# Designing a minibinder for a DUF2141 domain-containing protein

The target is a DUF2141 domain-containing protein from *Verminephrobacter eiseniae*.

Target sequence: MHIRSNARLAALVLAAPALAQAADLTLEVKNVQGTSGQILVALFNKAEGFPHTYWKTGEVVATPGVVKFVFTGIPEGTYAATAFHDQDNNKKLRTNGLGIPTEPLAFSNNAIGRNGPPAFSDASFKFTGTPQTVTLTLK

Starting binder: QNKDFFFDKDYYEKRIKKILKLIAKLLKKIDKELYKKFKKLKKKILEKIEEFSEEEKEKIIDRLLKMLEELQQ

Backbone model:
């Protein structure tokens, strides 16, 4: 009487969850013209409320040329970034009598709007969850 | 926590109001009959301003800027 043991070892295939990657996102803000005030940066993680409802913000002392700001622990995703030179340190974008900005500013992708800010889709970029630098050129 | 420091959520509305004010000021000096007609248009825009989408507000700005451009010629 032969007893064949056909015990199939159920290989428990554990599907590892996809690890969310997070890393430093460096904003490199170019064309800073002077030392007055500060450079204000903001990071947006969704189209809703762009560009007025930021996810994260930062400030750096204004020095001529290039300044950098690092957002740490940014997960993989789609973002837009902004910068402006807050020349009078009031944390508000200055505008003239027609509502046109008078402080230098930038959107990621060099996005430009019509009679106002561009759409999120024009300014958005992919962040891979690995260290990445995005350039914003003040104009 | 203030999240409105860049382009705030009423940026287009504020811009419309500024351009309307400038056009009215110029018309008052140049043509009082056209000024009276423009005041009625201004009132209609302001009564509905919160009902316009951002895209509609952008188009209103474009039209008002063309009107302003004609007045300054």
């Amino acid at each position: 009487m032969h007893i064949r043991s056909n015990a199939r070892l159920a290989a428990l295939v554990l599907a590892a969850p996809a690890l969310a990657q997070a890393a430093d996102l460096t904003l490199e803000v170019k064309n800073v013209q002077g030392t007055s005030g500060q450079i204000l940066v903001a990071l947006f993680n969704k189209a809703e409320g762009f560009p007025h409802t930021y996810w994260k913000t930062g400030e750096v002392v204004a020095t001529p040329g290039v300044v950098k700001f690092v957002f740490t622990g940014i997960p993989e995703g789609t973002y837009a970034a902004t910068a402006f030179h807050d020349q009078d340190n009031n944390k508000k974008l200055r505008t003239n009598g027609l509502g046109i900005p008078t402080e230098p500013l930038a959107f990621s992708n060099n996005a430009i709007g019509r009679n106002g800010p561009p759409a999120f889709s024009d300014a958005s970029f992919k962040f891979t969850g690995t260290p990445q630098t995005v350039t914003l050129t003040l104009k | 926590q203030n999240k409105d420091f860049f382009f705030d959520k009423d940026y287009y509305e504020k811009r419309i109001k500024k351009i309307l004010k400038l056009i009215a000021k110029l018309l008052k000096k140049i043509d009082k009959e056209l000024y009276k007609k423009f005041k009625k248009l201004k009132k209609k825009i302001l009564e509905k301003i919160e009902e316009f989408s951002e895209e509609e507000k952008e188009k209103i700005i474009d039209r008002l800027l063309k009107m302003l451009e004609e007045l300054q010629q």

Every structure and outcome here comes from computation, and none has been measured.

## 1. Arg15Val and Leu65His

Would a variant with Arg15Val and Leu65His bind better or worse than the starting design, our first incumbent? Far worse, by prediction, with no reliable bound structure.

From helix 1, the binder's Arg15 hydrogen-bonds to the backbone of target Leu98 and Asn115 and rests against Gly99. Valine cannot make those side-chain bonds. Leu65, in helix 3, only grazes target Asn115, so losing arginine is the likelier cause.

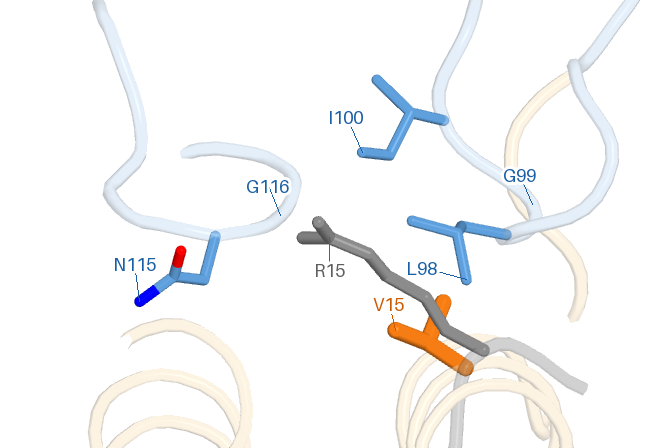
Arg15Val near target Leu98, Gly99 and Asn115, with the old side chain gray, the new one orange and the target's residues blue. In every panel, a dashed line is a polar contact in that particular model; some don't hold up in repeat predictions, and the text doesn't count them.

## 2. Asn2Asp and Phe7Asn

Should we expect Asn2Asp with Phe7Asn to leave binding intact? No, predicted binding falls sharply, and the binder cannot be placed with confidence.

Phe7, in the binder's opening loop, lies against target Pro51, Leu93, Pro101, Leu105, Phe107 and Pro117. Small, polar asparagine is a poor match for such a hydrophobic surface. Asn2 merely brushes target Tyr54 and probably matters less.

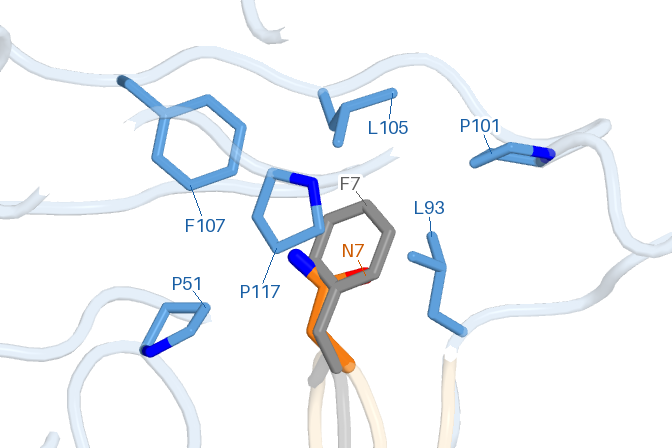
Phe7Asn among target Pro51, Leu93, Pro101, Leu105, Phe107 and Pro117.

## 3. Phe6Leu and Ile61Leu

What do Phe6Leu and Ile61Leu do to complex formation? It is predicted to be strongly disfavored.

The binder's Phe6 touches target Thr82, Phe84, Leu93, Leu105 and Phe107, whereas leucine keeps only Phe84. Neighboring Phe5 also loses its backbone hydrogen bond to target Leu93. In helix 3, either residue at 61 meets target Asn115, so the likelier problem is that leucine underfills the pocket at position 6.

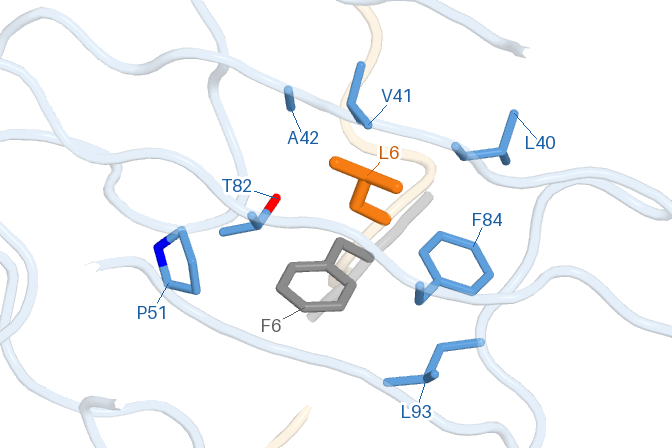
Phe6Leu beside target Thr82, Phe84 and Leu93.

## 4. Asp4Leu and Glu58Phe

What is the likely effect of Asp4Leu with Glu58Phe? A large predicted loss in binding, with no dependable pose.

Glu58, in the binder's helix 3, forms a salt bridge with target Arg114 and a hydrogen bond with Asn115. A phenyl ring can supply neither, which may explain the loss. Asp4, in the opening loop, has only a marginal contact with target His52.

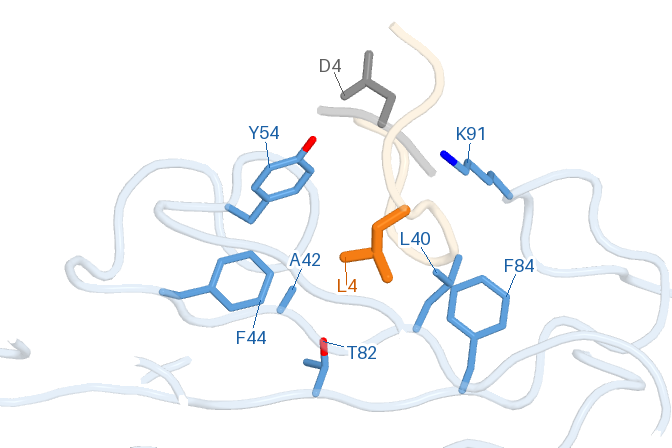
Asp4Leu near target Leu40, Tyr54 and Phe84, with the variant laid onto the earlier design's pose.

## 5. Arg15Lys and Ile19Leu

Would Arg15Lys with Ile19Leu bind better or worse than the incumbent? Far worse in the model, which settles on no convincing complex.

Lysine keeps the positive charge at binder position 15, but lacks arginine's broad guanidinium group, which bridges the backbone of target Leu98 and Asn115. Charge alone seems insufficient, though the change at Ile19, which skims target Leu98, could contribute.

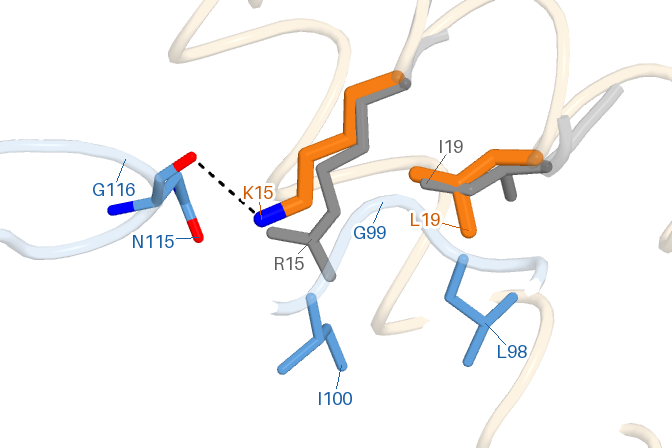
Arg15Lys and Ile19Leu by target Leu98, Gly99 and Asn115.

## 6. Lys18Leu and Leu22Ala

Should Lys18Leu with Leu22Ala leave binding intact, or change it? They change predicted binding for the better, and this variant becomes the incumbent.

In helix 1, the binder's Lys18 hydrogen-bonds to target Thr95 and the Asn96 backbone and touches Gly97. Leucine gives up those bonds and lies against Gly97 and Leu98. Position 22 only grazes that target leucine before and after, while binder Leu68 now packs against it. Better burial of target Leu98 plausibly outweighs the lost bonds, though neither substitution is tested alone.

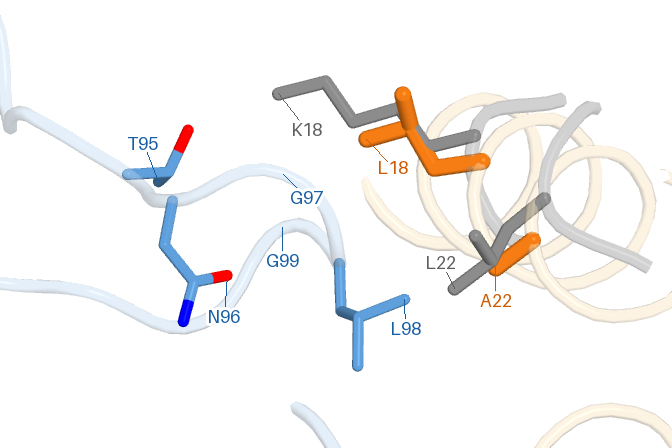
Lys18Leu and Leu22Ala along target Thr95, Asn96, Gly97 and Leu98.

## 7. Phe7Leu and Leu18Pro

How does complex formation fare with Phe7Leu and Leu18Pro? It is predicted to be heavily disfavored, and no trustworthy pose emerges.

Leucine at binder position 7 is hydrophobic but may not span the surface from target Pro51 to Pro117 as the ring does. Proline at 18 lacks a backbone NH and could distort helix 1 where it meets target Gly97 and Leu98. Either could be responsible.

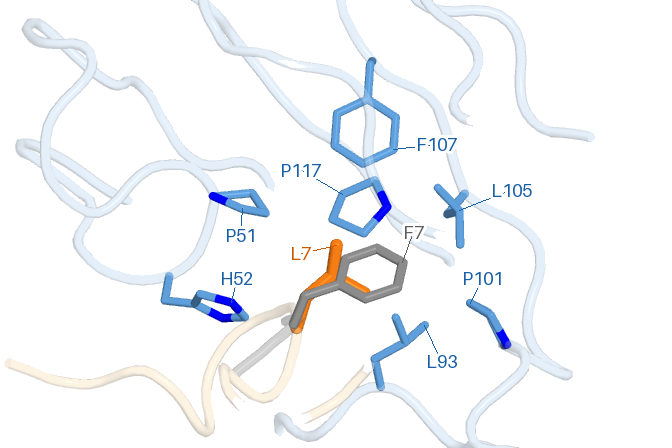
Phe7Leu amid target Pro51, Leu93, Phe107 and Pro117.

## 8. Phe5Pro and Tyr11Trp

What is likely to follow from Phe5Pro and Tyr11Trp? A large loss in predicted binding.

The binder's Phe5 covers target Leu40, Tyr54 and Phe84, but proline only brushes Lys91 and Lys92. In helix 1, Tyr11 hydrogen-bonds to the target's Gly99 backbone and leans on Gly116 and Pro117. Tryptophan loses that bond and shifts to Thr95 and Pro101, which binder Phe7 no longer reaches. The damage may come from both sites.

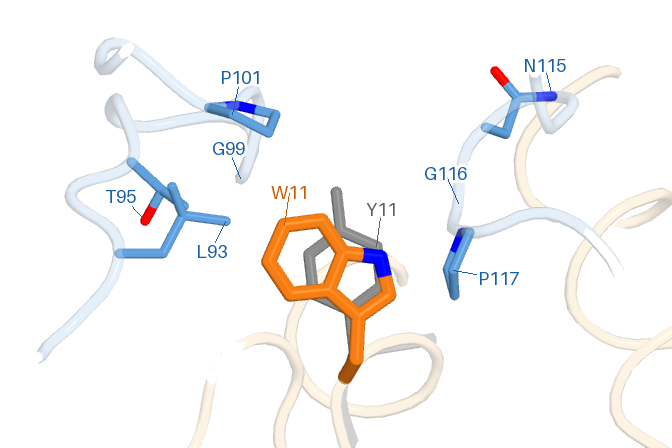
Tyr11Trp near target Thr95, Gly99, Pro101 and Pro117.

## 9. Lys3Tyr, Tyr11Leu and Tyr12Gln

Would Lys3Tyr, Tyr11Leu and Tyr12Gln together bind better or worse than the incumbent? Far worse, the prediction says, with the binder's placement uncertain.

Leucine cannot reproduce binder Tyr11's hydrogen bond to target Gly99, and glutamine removes the Tyr12 ring from target Gly116. Lys3 hardly meets target His52, so stripping both rings from helix 1 is the more natural explanation.

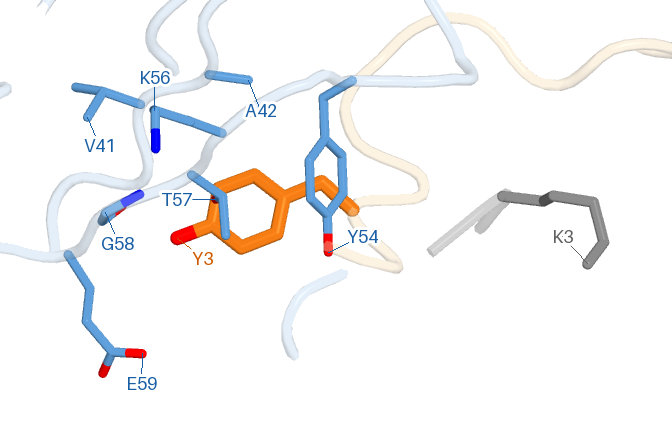
Lys3Tyr near target Tyr54, Lys56 and Thr57, with the variant laid onto the earlier design's pose.

## 10. Phe5Ile and Leu68Gln

Should we expect binding to stay the same with Phe5Ile and Leu68Gln? No, it is predicted to weaken.

Isoleucine at binder position 5 makes a backbone hydrogen bond with target Leu93 but loses the ring's contacts with Leu40, Tyr54 and Phe84. Binder Phe6 also loses contact with Leu93. In helix 3, Gln68 scarcely reaches target Leu98, which leucine covered. Both substitutions remove nonpolar contact, a plausible cost.

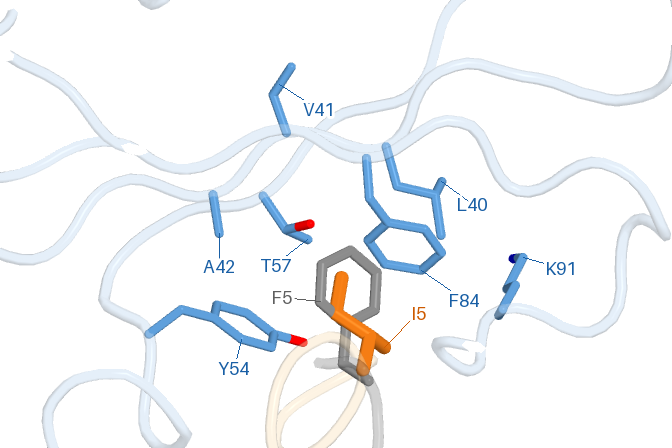
Phe5Ile beside target Leu40, Tyr54 and Phe84.

## 11. Lys9Arg and Leu18Phe

What happens to complex formation with Lys9Arg and Leu18Phe? It is predicted to be much less favorable, with no well-defined arrangement.

The binder's Lys9 rests on target His52, and arginine keeps its charge. Phenylalanine at 18 stays hydrophobic but may be too bulky beside target Gly97 and Leu98. The contacts do not settle why the loss is so large.

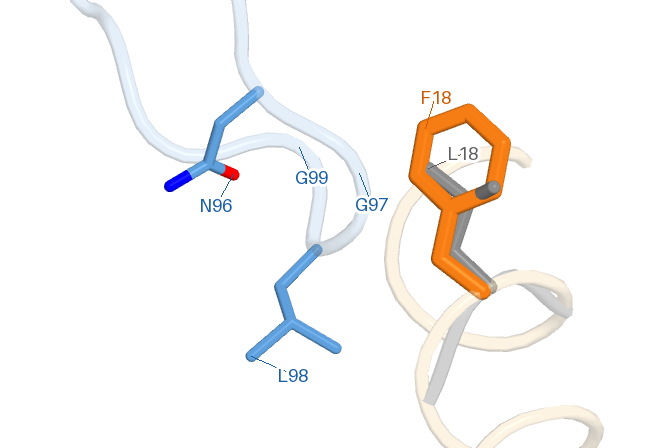
Leu18Phe next to target Gly97 and Leu98.

## 12. Phe5Ile, Tyr11Trp and Asp62His

What is the likely effect of Phe5Ile, Tyr11Trp and Asp62His? A steep drop in predicted binding.

Binder Ile5 retains target Tyr54 but not Leu40 or Phe84. Trp11 lies on target Asn115, Gly116 and Pro117, again without the bond to Gly99. Position 62, in helix 3, only grazes Asn115 either way. The loss is larger than in step 10, which also carries Ile5, hinting that tyrosine's hydroxyl matters.

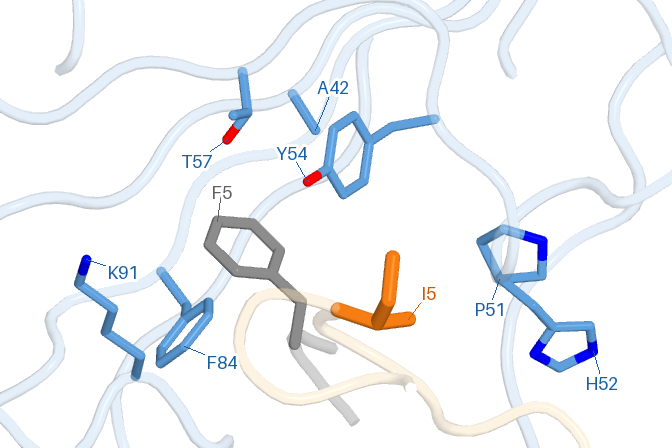
Phe5Ile near target Ala42, Tyr54 and Phe84.

## 13. Gln1Ser, Glu58Asp and Asp62Ser

Would Gln1Ser, Glu58Asp and Asp62Ser bind better or worse than the incumbent? Better, by prediction, so all three are carried forward.

In the incumbent, binder Glu58 only rests against target Arg114 and Asn115. The shorter aspartate forms a salt bridge with Arg114 and hydrogen-bonds to both the side chain and backbone of Asn115. Ser62 also bonds to Asn115, and binder Tyr12 regains target Pro117. Position 1 has no lasting contact, so the gain probably comes from short polar groups fitting this target loop.

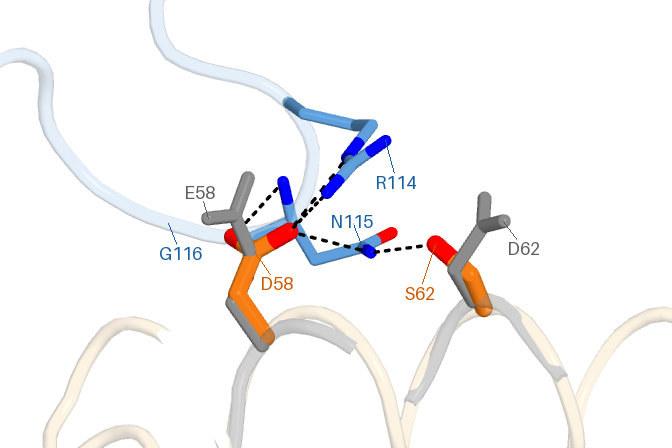
Glu58Asp and Asp62Ser facing target Arg114 and Asn115.

## 14. Asp4Leu and Asp8Tyr

Should Asp4Leu with Asp8Tyr leave binding intact, or change it? Predicted binding stays about the same, and the incumbent remains.

Binder position 4 leaves target His52 and, as leucine, takes over Leu40, Tyr54 and Phe84 from Phe5, which moves to target Lys91 and Lys92. One hydrophobic group apparently just replaces another. Position 8 only skims His52 in both designs. Tolerance of Leu4 here points toward Glu58Phe as the problem in step 4, although the backgrounds differ.

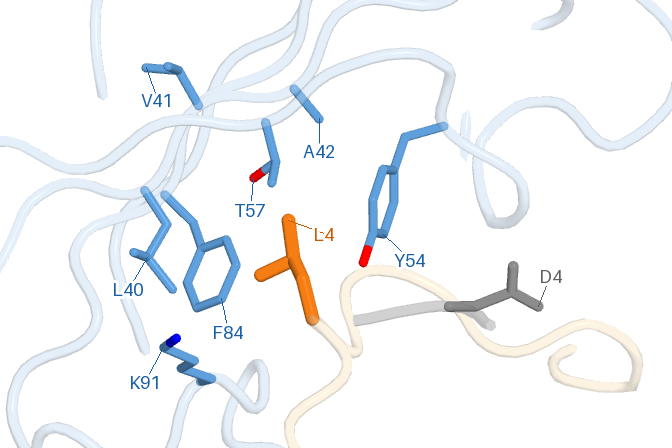
Asp4Leu by target Leu40, Tyr54 and Phe84, with the old binder laid onto the new pose.

## 15. Phe6Met and Asp58Tyr

How do Phe6Met and Asp58Tyr affect complex formation? It is predicted to be strongly disfavored.

Binder Met6 keeps most of phenylalanine's partners, trading target Pro51 for Ala83, but Phe5 loses its backbone bond to target Leu93 and Phe7 loses Leu105. Tyr58 still bonds to the target's Asn115 backbone, yet gives up the other bonds there and the Arg114 salt bridge. A shifted binder loop and a thinner polar network may both contribute.

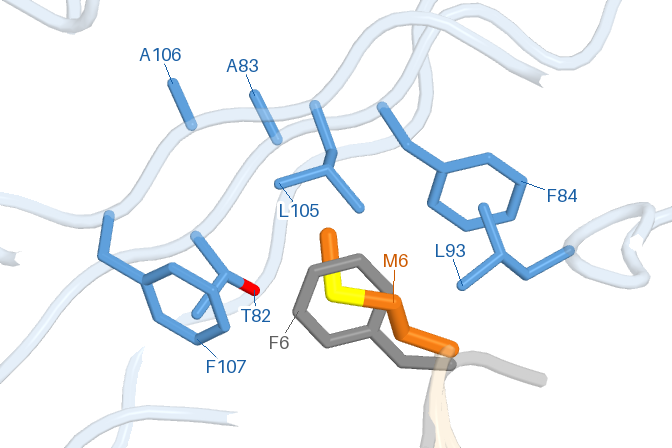
Phe6Met among target Thr82, Ala83, Phe84, Leu93, Leu105 and Phe107.

## 16. Arg15Tyr and Leu18Phe

What is the likely result of Arg15Tyr with Leu18Phe? A large loss in modelled binding.

Binder Tyr15 only brushes target Asn115, and arginine's bonds to the target backbone are gone. Phe18 keeps target Leu98 but loses Gly97. Farther off, binder Phe6 loses target Pro51 and Phe107, suggesting that these rings disturb how the whole binder sits.

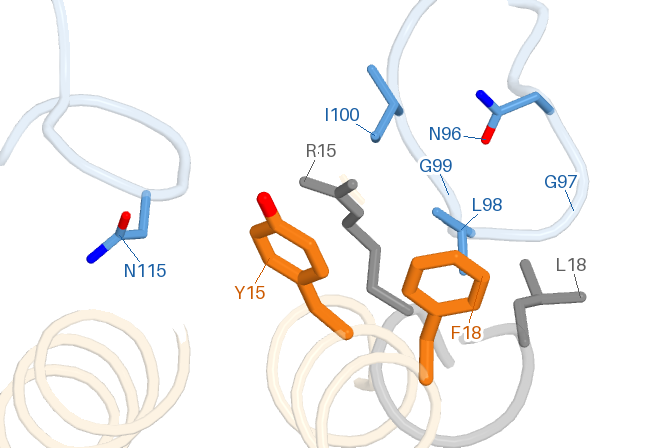
Arg15Tyr and Leu18Phe near target Gly97, Leu98, Gly99 and Asn115.

## 17. Asp8Pro and Lys9Ala

Would Asp8Pro with Lys9Ala bind better or worse than the incumbent? Better in the prediction, making it the new incumbent.

Both sit in the binder loop leading into helix 1. Position 8 still grazes target His52, and position 9 still rests on it. Binder Phe5 gains target Ala42 and His52 while losing its backbone bond to Leu93. Proline may stiffen the loop in a useful shape, but the contacts alone do not explain the gain.

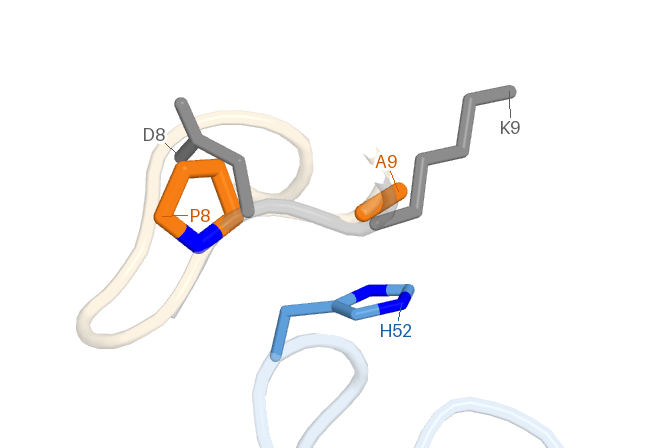
Asp8Pro and Lys9Ala beside target His52.

## What the target wants

The best design carries Gln1Ser, Asp8Pro, Lys9Ala, Lys18Leu, Leu22Ala, Glu58Asp and Asp62Ser. It is predicted to bind far better than the starting design, with a confidently modelled interface.

Final binder: SNKDFFFPADYYEKRIKLILKAIAKLLKKIDKELYKKFKKLKKKILEKIEEFSEEEKDKIISRLLKMLEELQQ

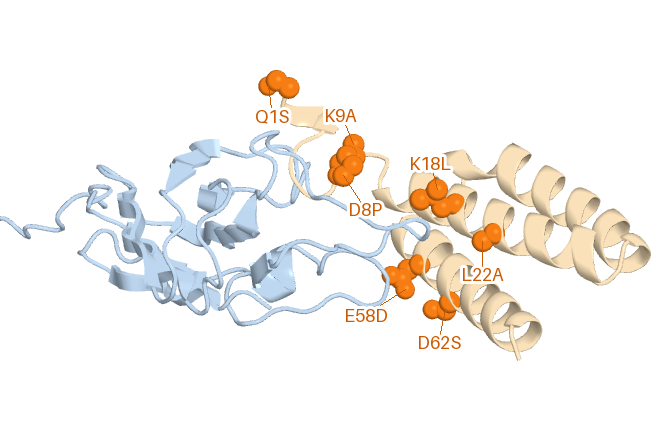
The whole final complex, with the target pale blue, the binder pale orange and side chains that differ from the start as orange spheres.

Substitutions always come in groups here, so preferences at single positions are inferences. The predictions favor phenylalanines at binder positions 5, 6 and 7, covering the target's hydrophobic surface around Tyr54, Phe84, Leu93, Leu105 and Phe107, followed by Pro8 and Ala9 beside target His52.

In helix 1, they favor Tyr11 and Arg15 for hydrogen bonds to the target backbone at Gly99, Leu98 and Asn115, with Tyr12 against Gly116 and Pro117. Leucines at binder positions 18 and 68 suit target Leu98. In helix 3, short polar Asp58 and Ser62 suit the target's Arg114–Asn115 loop, with Ile61 alongside, although the Asp58 salt bridge is absent from the final model.

The predictions argue against nonaromatic residues at binder positions 5 to 7, replacing Tyr11 or Arg15 even with similar side chains, proline or phenylalanine at 18, and aromatic rings at 58.